# Editing a nanobody against a peroxynitrite isomerase

The starting design was a 125-residue nanobody resting two of its loops, CDR2 and CDR3, against the β-strands of a peroxynitrite isomerase from Kineosporiaceae. The structures and the effect of every edit were computed rather than measured.

Target: MPLAWLIGRWEGAGVVGYPTIESANFGQEVEFRHDGRPFLHYRSQAWELDGAGNRVRPLASETGFWRPGENGDLEVLLTHPTGYVEIYVGSVEGPRVNLHTDMVARTPTAKEYTAAQRMYGLVESDLMWVMDMAAVGQPMQSHASAQLKRVE

Starting nanobody: QVQLQESGGGLVQPGGSLRLSCAASGFTFKNYGMSWVRQAPGEGREWVSYISFNGSLIYYADSVKGRFTIARDNVKNTLYLLMDSLKSDDTAVYYCARAQHKNWIAIKGFGVGVWGQGTQVTVSS

In silico complex, binder last:
Amino acid sequence: MPLAWLIGRWEGAGVVGYPTIESANFGQEVEFRHDGRPFLHYRSQAWELDGAGNRVRPLASETGFWRPGENGDLEVLLTHPTGYVEIYVGSVEGPRVNLHTDMVARTPTAKEYTAAQRMYGLVESDLMWVMDMAAVGQPMQSHASAQLKRVE
Amino acid sequence: QVQLQESGGGLVQPGGSLRLSCAASGFTFKNYGMSWVRQAPGEGREWVSYISFNGSLIYYADSVKGRFTIARDNVKNTLYLLMDSLKSDDTAVYYCARAQHKNWIAIKGFGVGVWGQGTQVTVSS
């Protein structure tokens, strides 16, 4: 299982922003579960944090499946309460994942969102990730990142 | 021109204290997470501490936790590292480092994009 290093529950914090919104710190919980079938169940929940580190309101959540293929190939299917469904394609090499969107579908009421790129890595036992996004009339550029520690 | 200039290094005895400063210019300092990274002679770079753009997220390497304090002044565009209870194995060149992009965490070498010149800290009895 090339994604075995992801399995478990992770908690931590990150930074989010974009030209159209104020930057904020967020807390995040992430879970990757495996039930013996050739994919991981994935979910993520985030909350905005205040200056003291307290949760003040919910932010993004997403859920889906991470599907490893042959020769380090990787597909990720995600759904979002904000009205998006995404297909990512990319690769896994050791404890490093690179993804880019193959398709973004959106509901009629969802805001414009065209593409994203993500990188995940295990660094000294911490799960780190970054995300770039093209949305709301803006070109692809940095959007969010986090550092998470394994808790299970 | 993005510039990071460290100062405050020097020679100090074990158990002593130093305060490092990093003056930032050429970018909007308050939009970026910042780190301190050190390099001992003959060693690779070791991440020391991180502070988020507004100061609300702070992380330390286990080797310095409880002894070092990171801080930032977004009015003066200055990053600080207060080092207490210094040990001989804290001897290193200390670098100020900025996240590659706003909205990126820059911890443990991950996400760092800009480096300063460094300031030497020597802890010797």

Numbering runs sequentially along each chain, with no antibody scheme. In CDR2, F53 and L57 lay on the target around V15 and N25. In CDR3, N103 paired its backbone with target S145, while I105, I107 and F110 covered a patch including target M128, V130 and Q147. Binder K108 formed salt bridges with target E124 and D126.

Each round edited the template, meaning the best design so far.

## Round 1: F53W and L57Q

Binder F53 rested on target V15, S23 and A24, and binder L57 on target A13, G14 and N25. Replacing both gave a far poorer predicted binder. The variant could not be placed reliably. The larger ring or the polar glutamine may have disrupted the CDR2 fit.

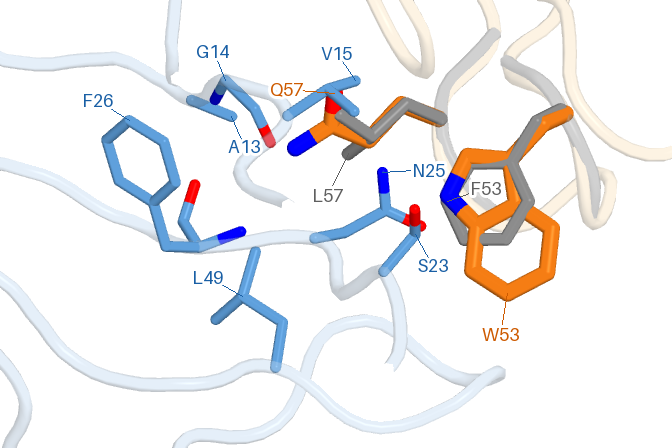
F53W and L57Q overlaid on the template's pose, with old side chains gray, new ones orange and target residues, including V15 and N25, blue. Throughout, dashed lines are the polar contacts of just the one model drawn; a bond that most other predictions lack is treated as absent in the text.

## Round 2: S56G and H101R

Binder S56 hydrogen-bonded to target N25 and touched G51, while binder H101 leaned on target S142. The calculation strongly favored the pair, and both edits entered the template. G56 only grazed N25, but R101 kept the S142 contact and added a salt bridge with target D132. A long, positive side chain reaching an acid is a plausible explanation, although neither edit was tested alone.

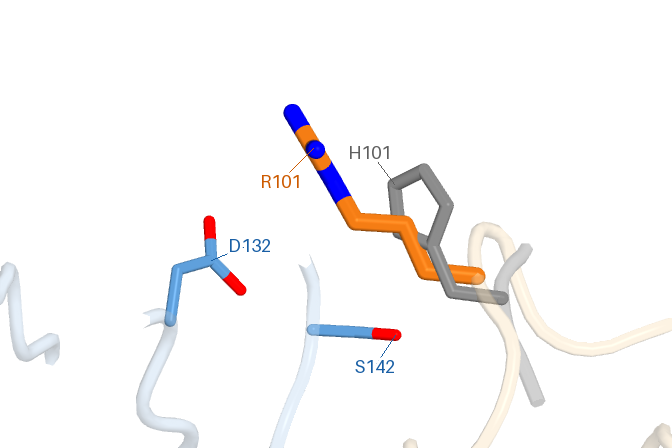
H101R beside target D132 and S142.

## Round 3: G111L

G111, in CDR3, had no lasting contact with the target. Leucine there was expected to hurt. It reached target V130, but binder W104 lost a hydrogen bond to target D132, and binder I105 left target M128 and Q147. The added bulk probably displaced its neighbors in the loop.

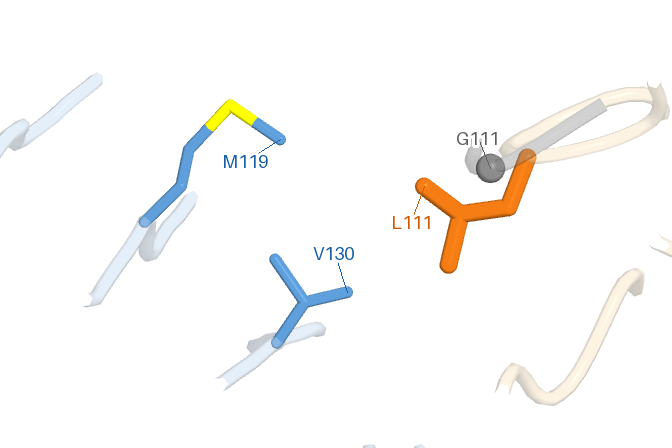
G111L near target M119 and V130.

## Round 4: N54L and F110I

Binder N54 hydrogen-bonded to target N25, and binder F110 nestled among target R96, M119, V123, M128, W129 and V130. The edits were heavily disfavored, and no dependable pose emerged. Leucine's side chain cannot hydrogen-bond and isoleucine covers less surface than phenylalanine, so either could have been responsible.

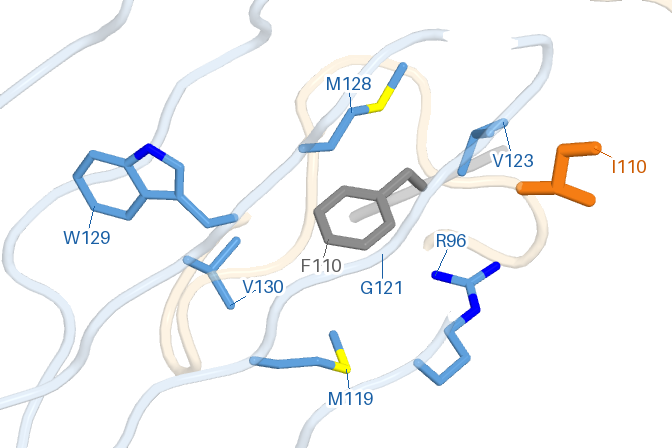
F110I overlaid on the template's pose, among target M119, V123, M128 and V130.

## Round 5: I105L

Binder I105 sat against target M128, S145, A146 and Q147, with its backbone hydrogen-bonded to S145. The leucine variant was a much poorer predicted binder, and its position on the target was uncertain. Since the two residues are isomers, shape probably mattered: isoleucine branches closer to the backbone.

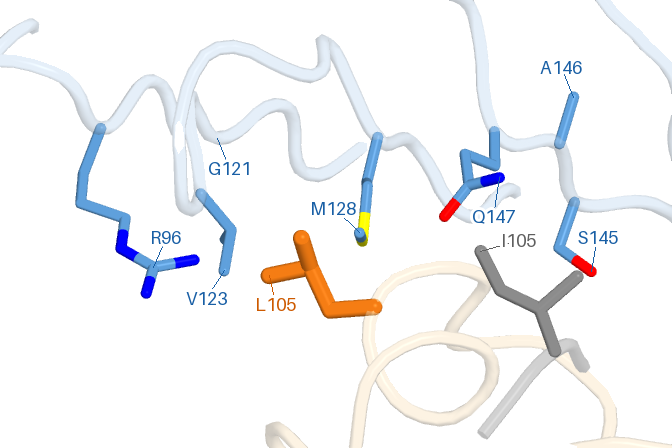
I105L overlaid on the template's pose, with target M128, S145, A146 and Q147.

## Round 6: L57Y

Binder L57 lay across target A13, G14 and N25. Tyrosine was expected to hurt considerably. It kept A13 and gained a hydrogen bond to target Q147, but gave up G14 and N25. The new bond apparently could not make up for leucine's close fit.

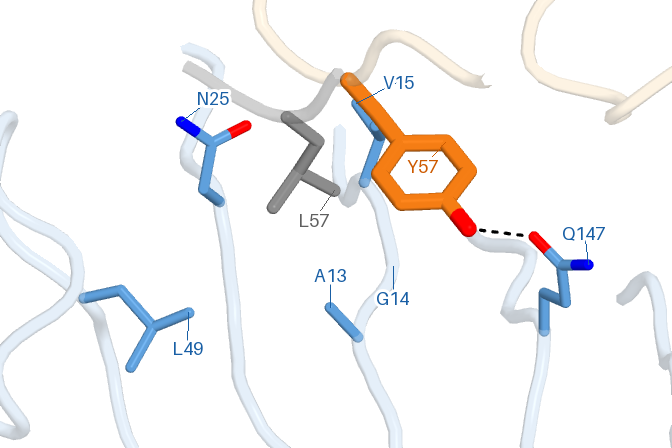
L57Y with target A13, G14, N25 and Q147.

## Round 7: Y50F and F53L

Binder Y50 just brushed target V15, which binder F53 covered along with target S23 and A24. The calculation came out strongly against these edits. F50 made no stable contact, and L53 retained only V15. Binder Y59 picked up target Q147, but N54 and L57 let go of target N25, and N103 lost its backbone pairing with target S145. Trimming these side chains may have shifted both loops.

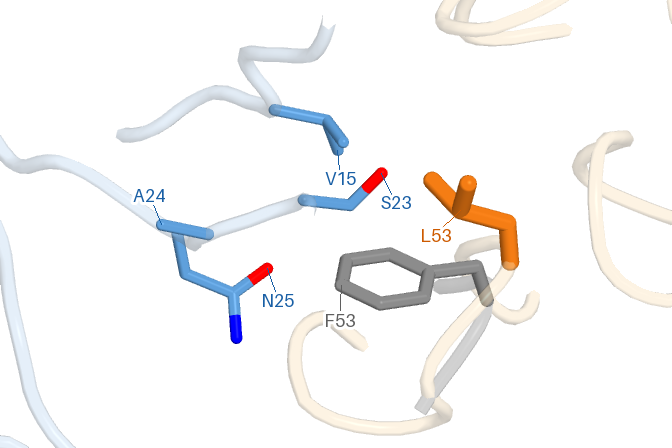
F53L beside target V15, S23, A24 and N25.

## Round 8: S52Y and F110Y

Binder S52 lightly touched target V15 and N25, while binder F110 occupied the hydrophobic patch around target M128. With tyrosine at both, the design was a far poorer predicted binder and had no trustworthy placement. Crowding at position 52 and burial of a hydroxyl at 110 are both possible causes.

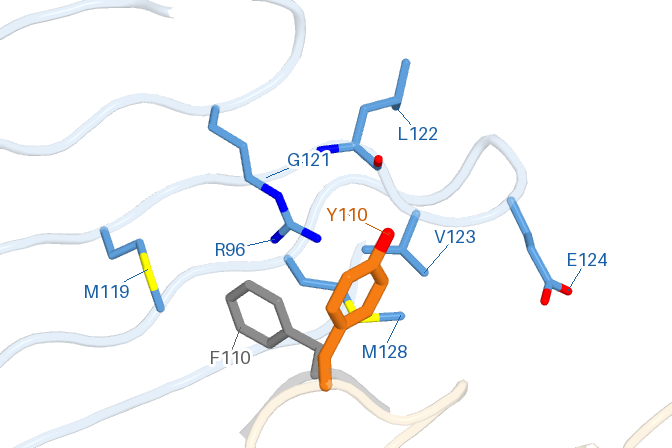
F110Y overlaid on the template's pose, near target M119, V123 and M128.

## Round 9: Y50M and N54M

Binder Y50 skimmed target V15, and binder N54 made its hydrogen bond to target N25. The two methionines were sharply disfavored. The modelled complex was too uncertain for its contacts to explain why, though losing the N54 amide may have contributed.

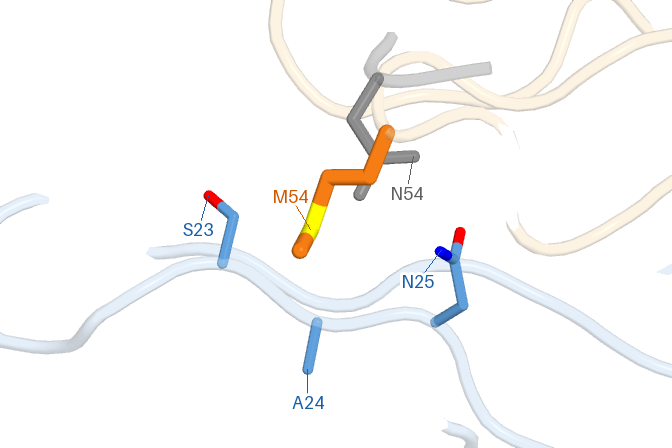
N54M near target S23, A24 and N25.

## Round 10: F53G and I105E

Binder F53 covered target V15, S23 and A24, and binder I105 spanned target M128 and S145 to Q147. These edits were expected to hurt badly, and no clear binding arrangement was found. Removing a ring and putting a charge in place of a hydrocarbon could each have undermined packing.

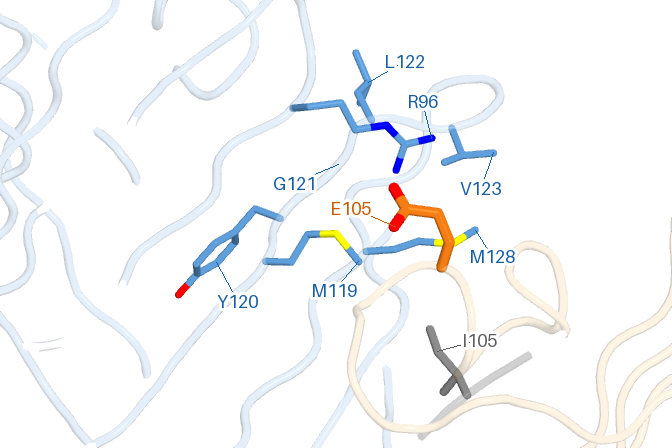
I105E overlaid on the template's pose, with target R96, M119, V123 and M128.

## Round 11: W104Y

Binder W104 touched target V130 and hydrogen-bonded to D132. Tyrosine made a better predicted binder, so it joined G56 and R101 in the template. Y104 preserved both interactions and also met target S142. Its smaller ring may have fitted more comfortably while still offering the acid a hydrogen-bond donor.

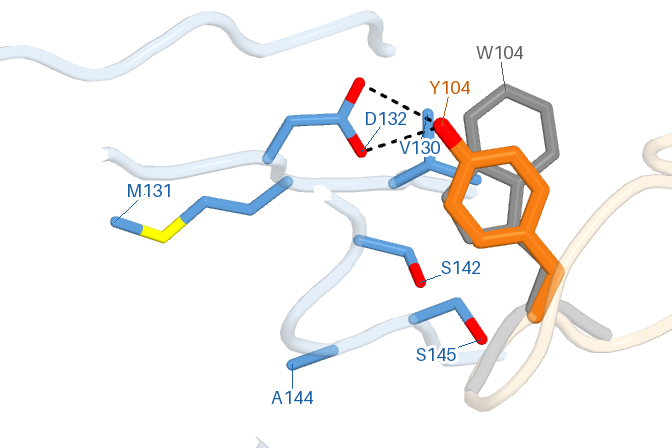
W104Y among target V130, D132 and S142.

## Round 12: I105L

This edit returned on the Y104 template, where I105 still contacted target M128 and S145 to Q147. The calculation disfavored it. L105 held on to that strand but traded M128 for target G14 and V15. Although binder Y104 gained target S145, binder N103 lost a backbone hydrogen bond to it, and I107 and K108 came off target M128. Leucine seems to have drawn the loop away from that methionine.

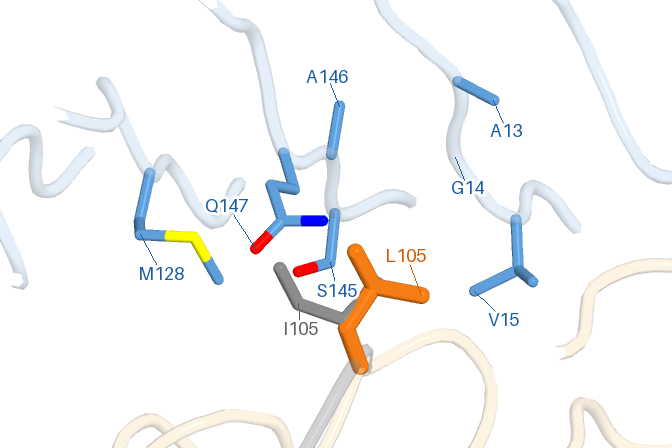
I105L with target G14, V15, M128 and S145.

## Round 13: F110Q

The ring of binder F110 pressed against target M119, V123, M128, W129 and V130. Glutamine yielded a much poorer predicted binder. It kept only V123 and M128, and binder I105 lost packing with target M128, S145 and Q147 while picking up G14. A flexible, polar amide was probably a poor match for this oily patch.

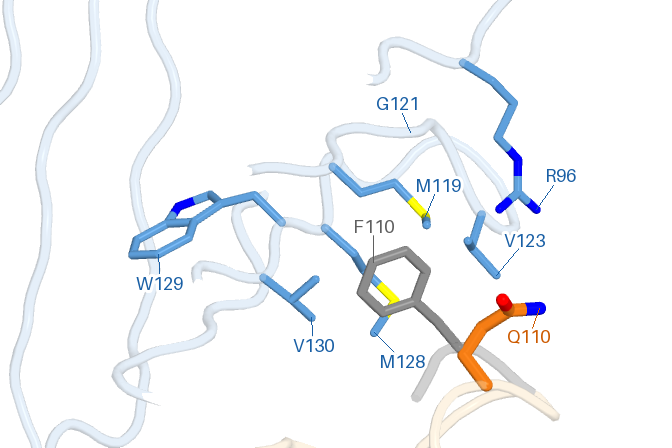
F110Q among target M119, V123, M128, W129 and V130.

## Round 14: N54D and Y104F

Binder N54 hydrogen-bonded to target N25, while binder Y104 bonded to target D132 and touched V130 and S142. Together the edits were strongly disfavored. D54 still bonded to N25, whereas F104 lay on target V130 and S145 with no bond to D132. Binder K108 also lost its salt bridge to target E124. The missing hydroxyl may have mattered, but so may the new negative charge.

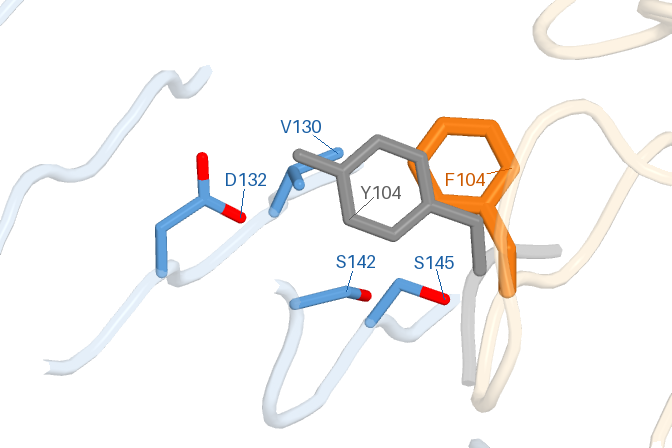
Y104F beside target V130, D132, S142 and S145.

## Round 15: R101F and I105T

Binder R101 paired with target D132 and touched S142, and binder I105 packed between target M128 and the S145 strand. Changing both was expected to do substantial harm. F101 kept S142 without the salt bridge, and T105 kept only its backbone bond to S145. Either loss could account for the result.

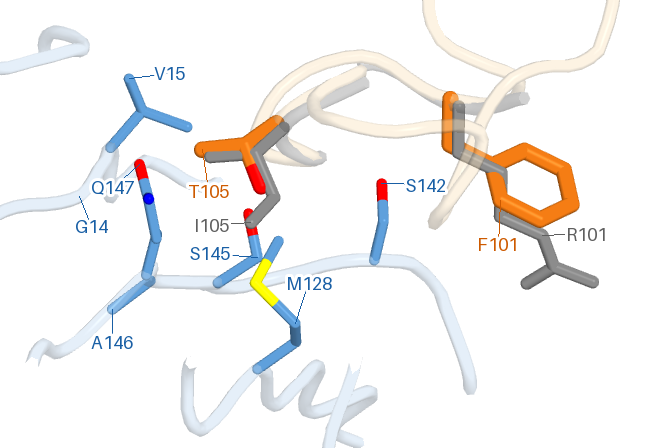
R101F and I105T with target M128, S142, S145 and Q147.

## Round 16: Y50W

Binder Y50 made only glancing contact with target V15. The tryptophan variant was a far poorer predicted binder. W50 packed more fully on V15, while binder K108 lost target M128. These small contact changes do not explain so large an effect.

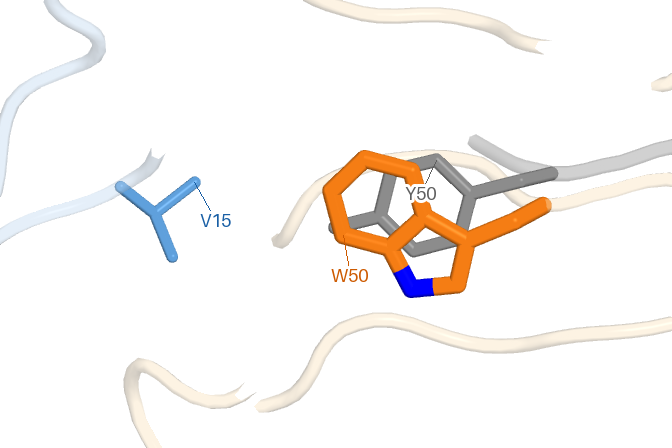
Y50W beside target V15.

## Round 17: I105Y

Binder I105 was seated against target M128, S145, A146 and Q147. The calculation heavily disfavored tyrosine and gave no reliable pose. As with the other replacements here, the site seemed to prefer isoleucine's compact, branched, nonpolar shape.

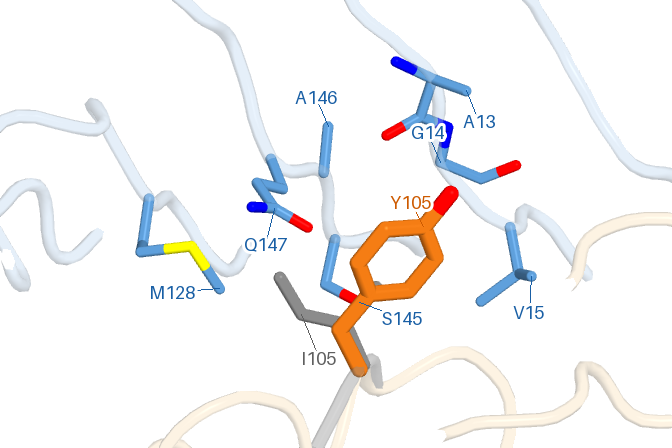
I105Y with target M128, S145, A146 and Q147.

## The resulting design

The best design was the template from round 11, carrying S56G, H101R and W104Y. It was a far better predicted binder than the start, with a confidently modelled interface.

Final nanobody: QVQLQESGGGLVQPGGSLRLSCAASGFTFKNYGMSWVRQAPGEGREWVSYISFNGGLIYYADSVKGRFTIARDNVKNTLYLLMDSLKSDDTAVYYCARAQRKNYIAIKGFGVGVWGQGTQVTVSS

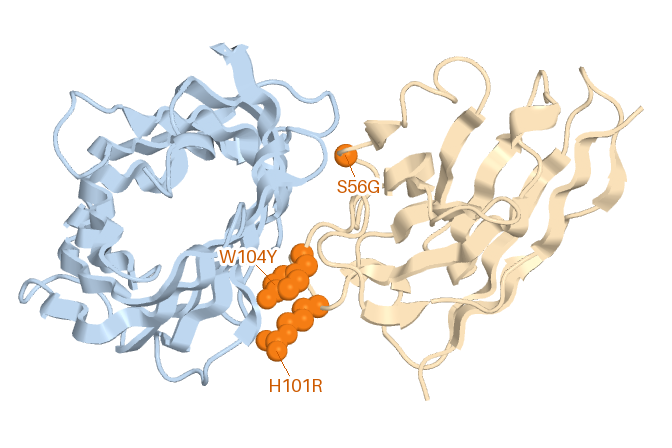
The whole final complex, with the target pale blue, the binder pale orange and side chains that differ from the start as orange spheres.

## What this target wants from a binder

The predictions favor a CDR3 anchored by isoleucine at 105 and phenylalanine at 110, on the surface around target M128. Beside it, they favor an aromatic hydrogen-bond donor at 104, preferably tyrosine, facing target D132. Arginine at 101 reached the same acid, though its gain came together with glycine at 56. The best design also retained binder N103's backbone pairing with target S145 and binder K108's salt bridges to target E124 and D126.

In CDR2, the predictions favor keeping L57 and Y50. They also support the aromatic F53 on target V15 and the small, polar S52 and N54 at target N25, although those positions were only changed in paired edits.

The calculations argue against extra bulk at binder positions 50, 57 and 111, a polar side chain at 110, and even a conservative swap at 105. Several disfavored edits gained a contact while disturbing others, so a new interaction is most promising when it leaves the existing ones in place.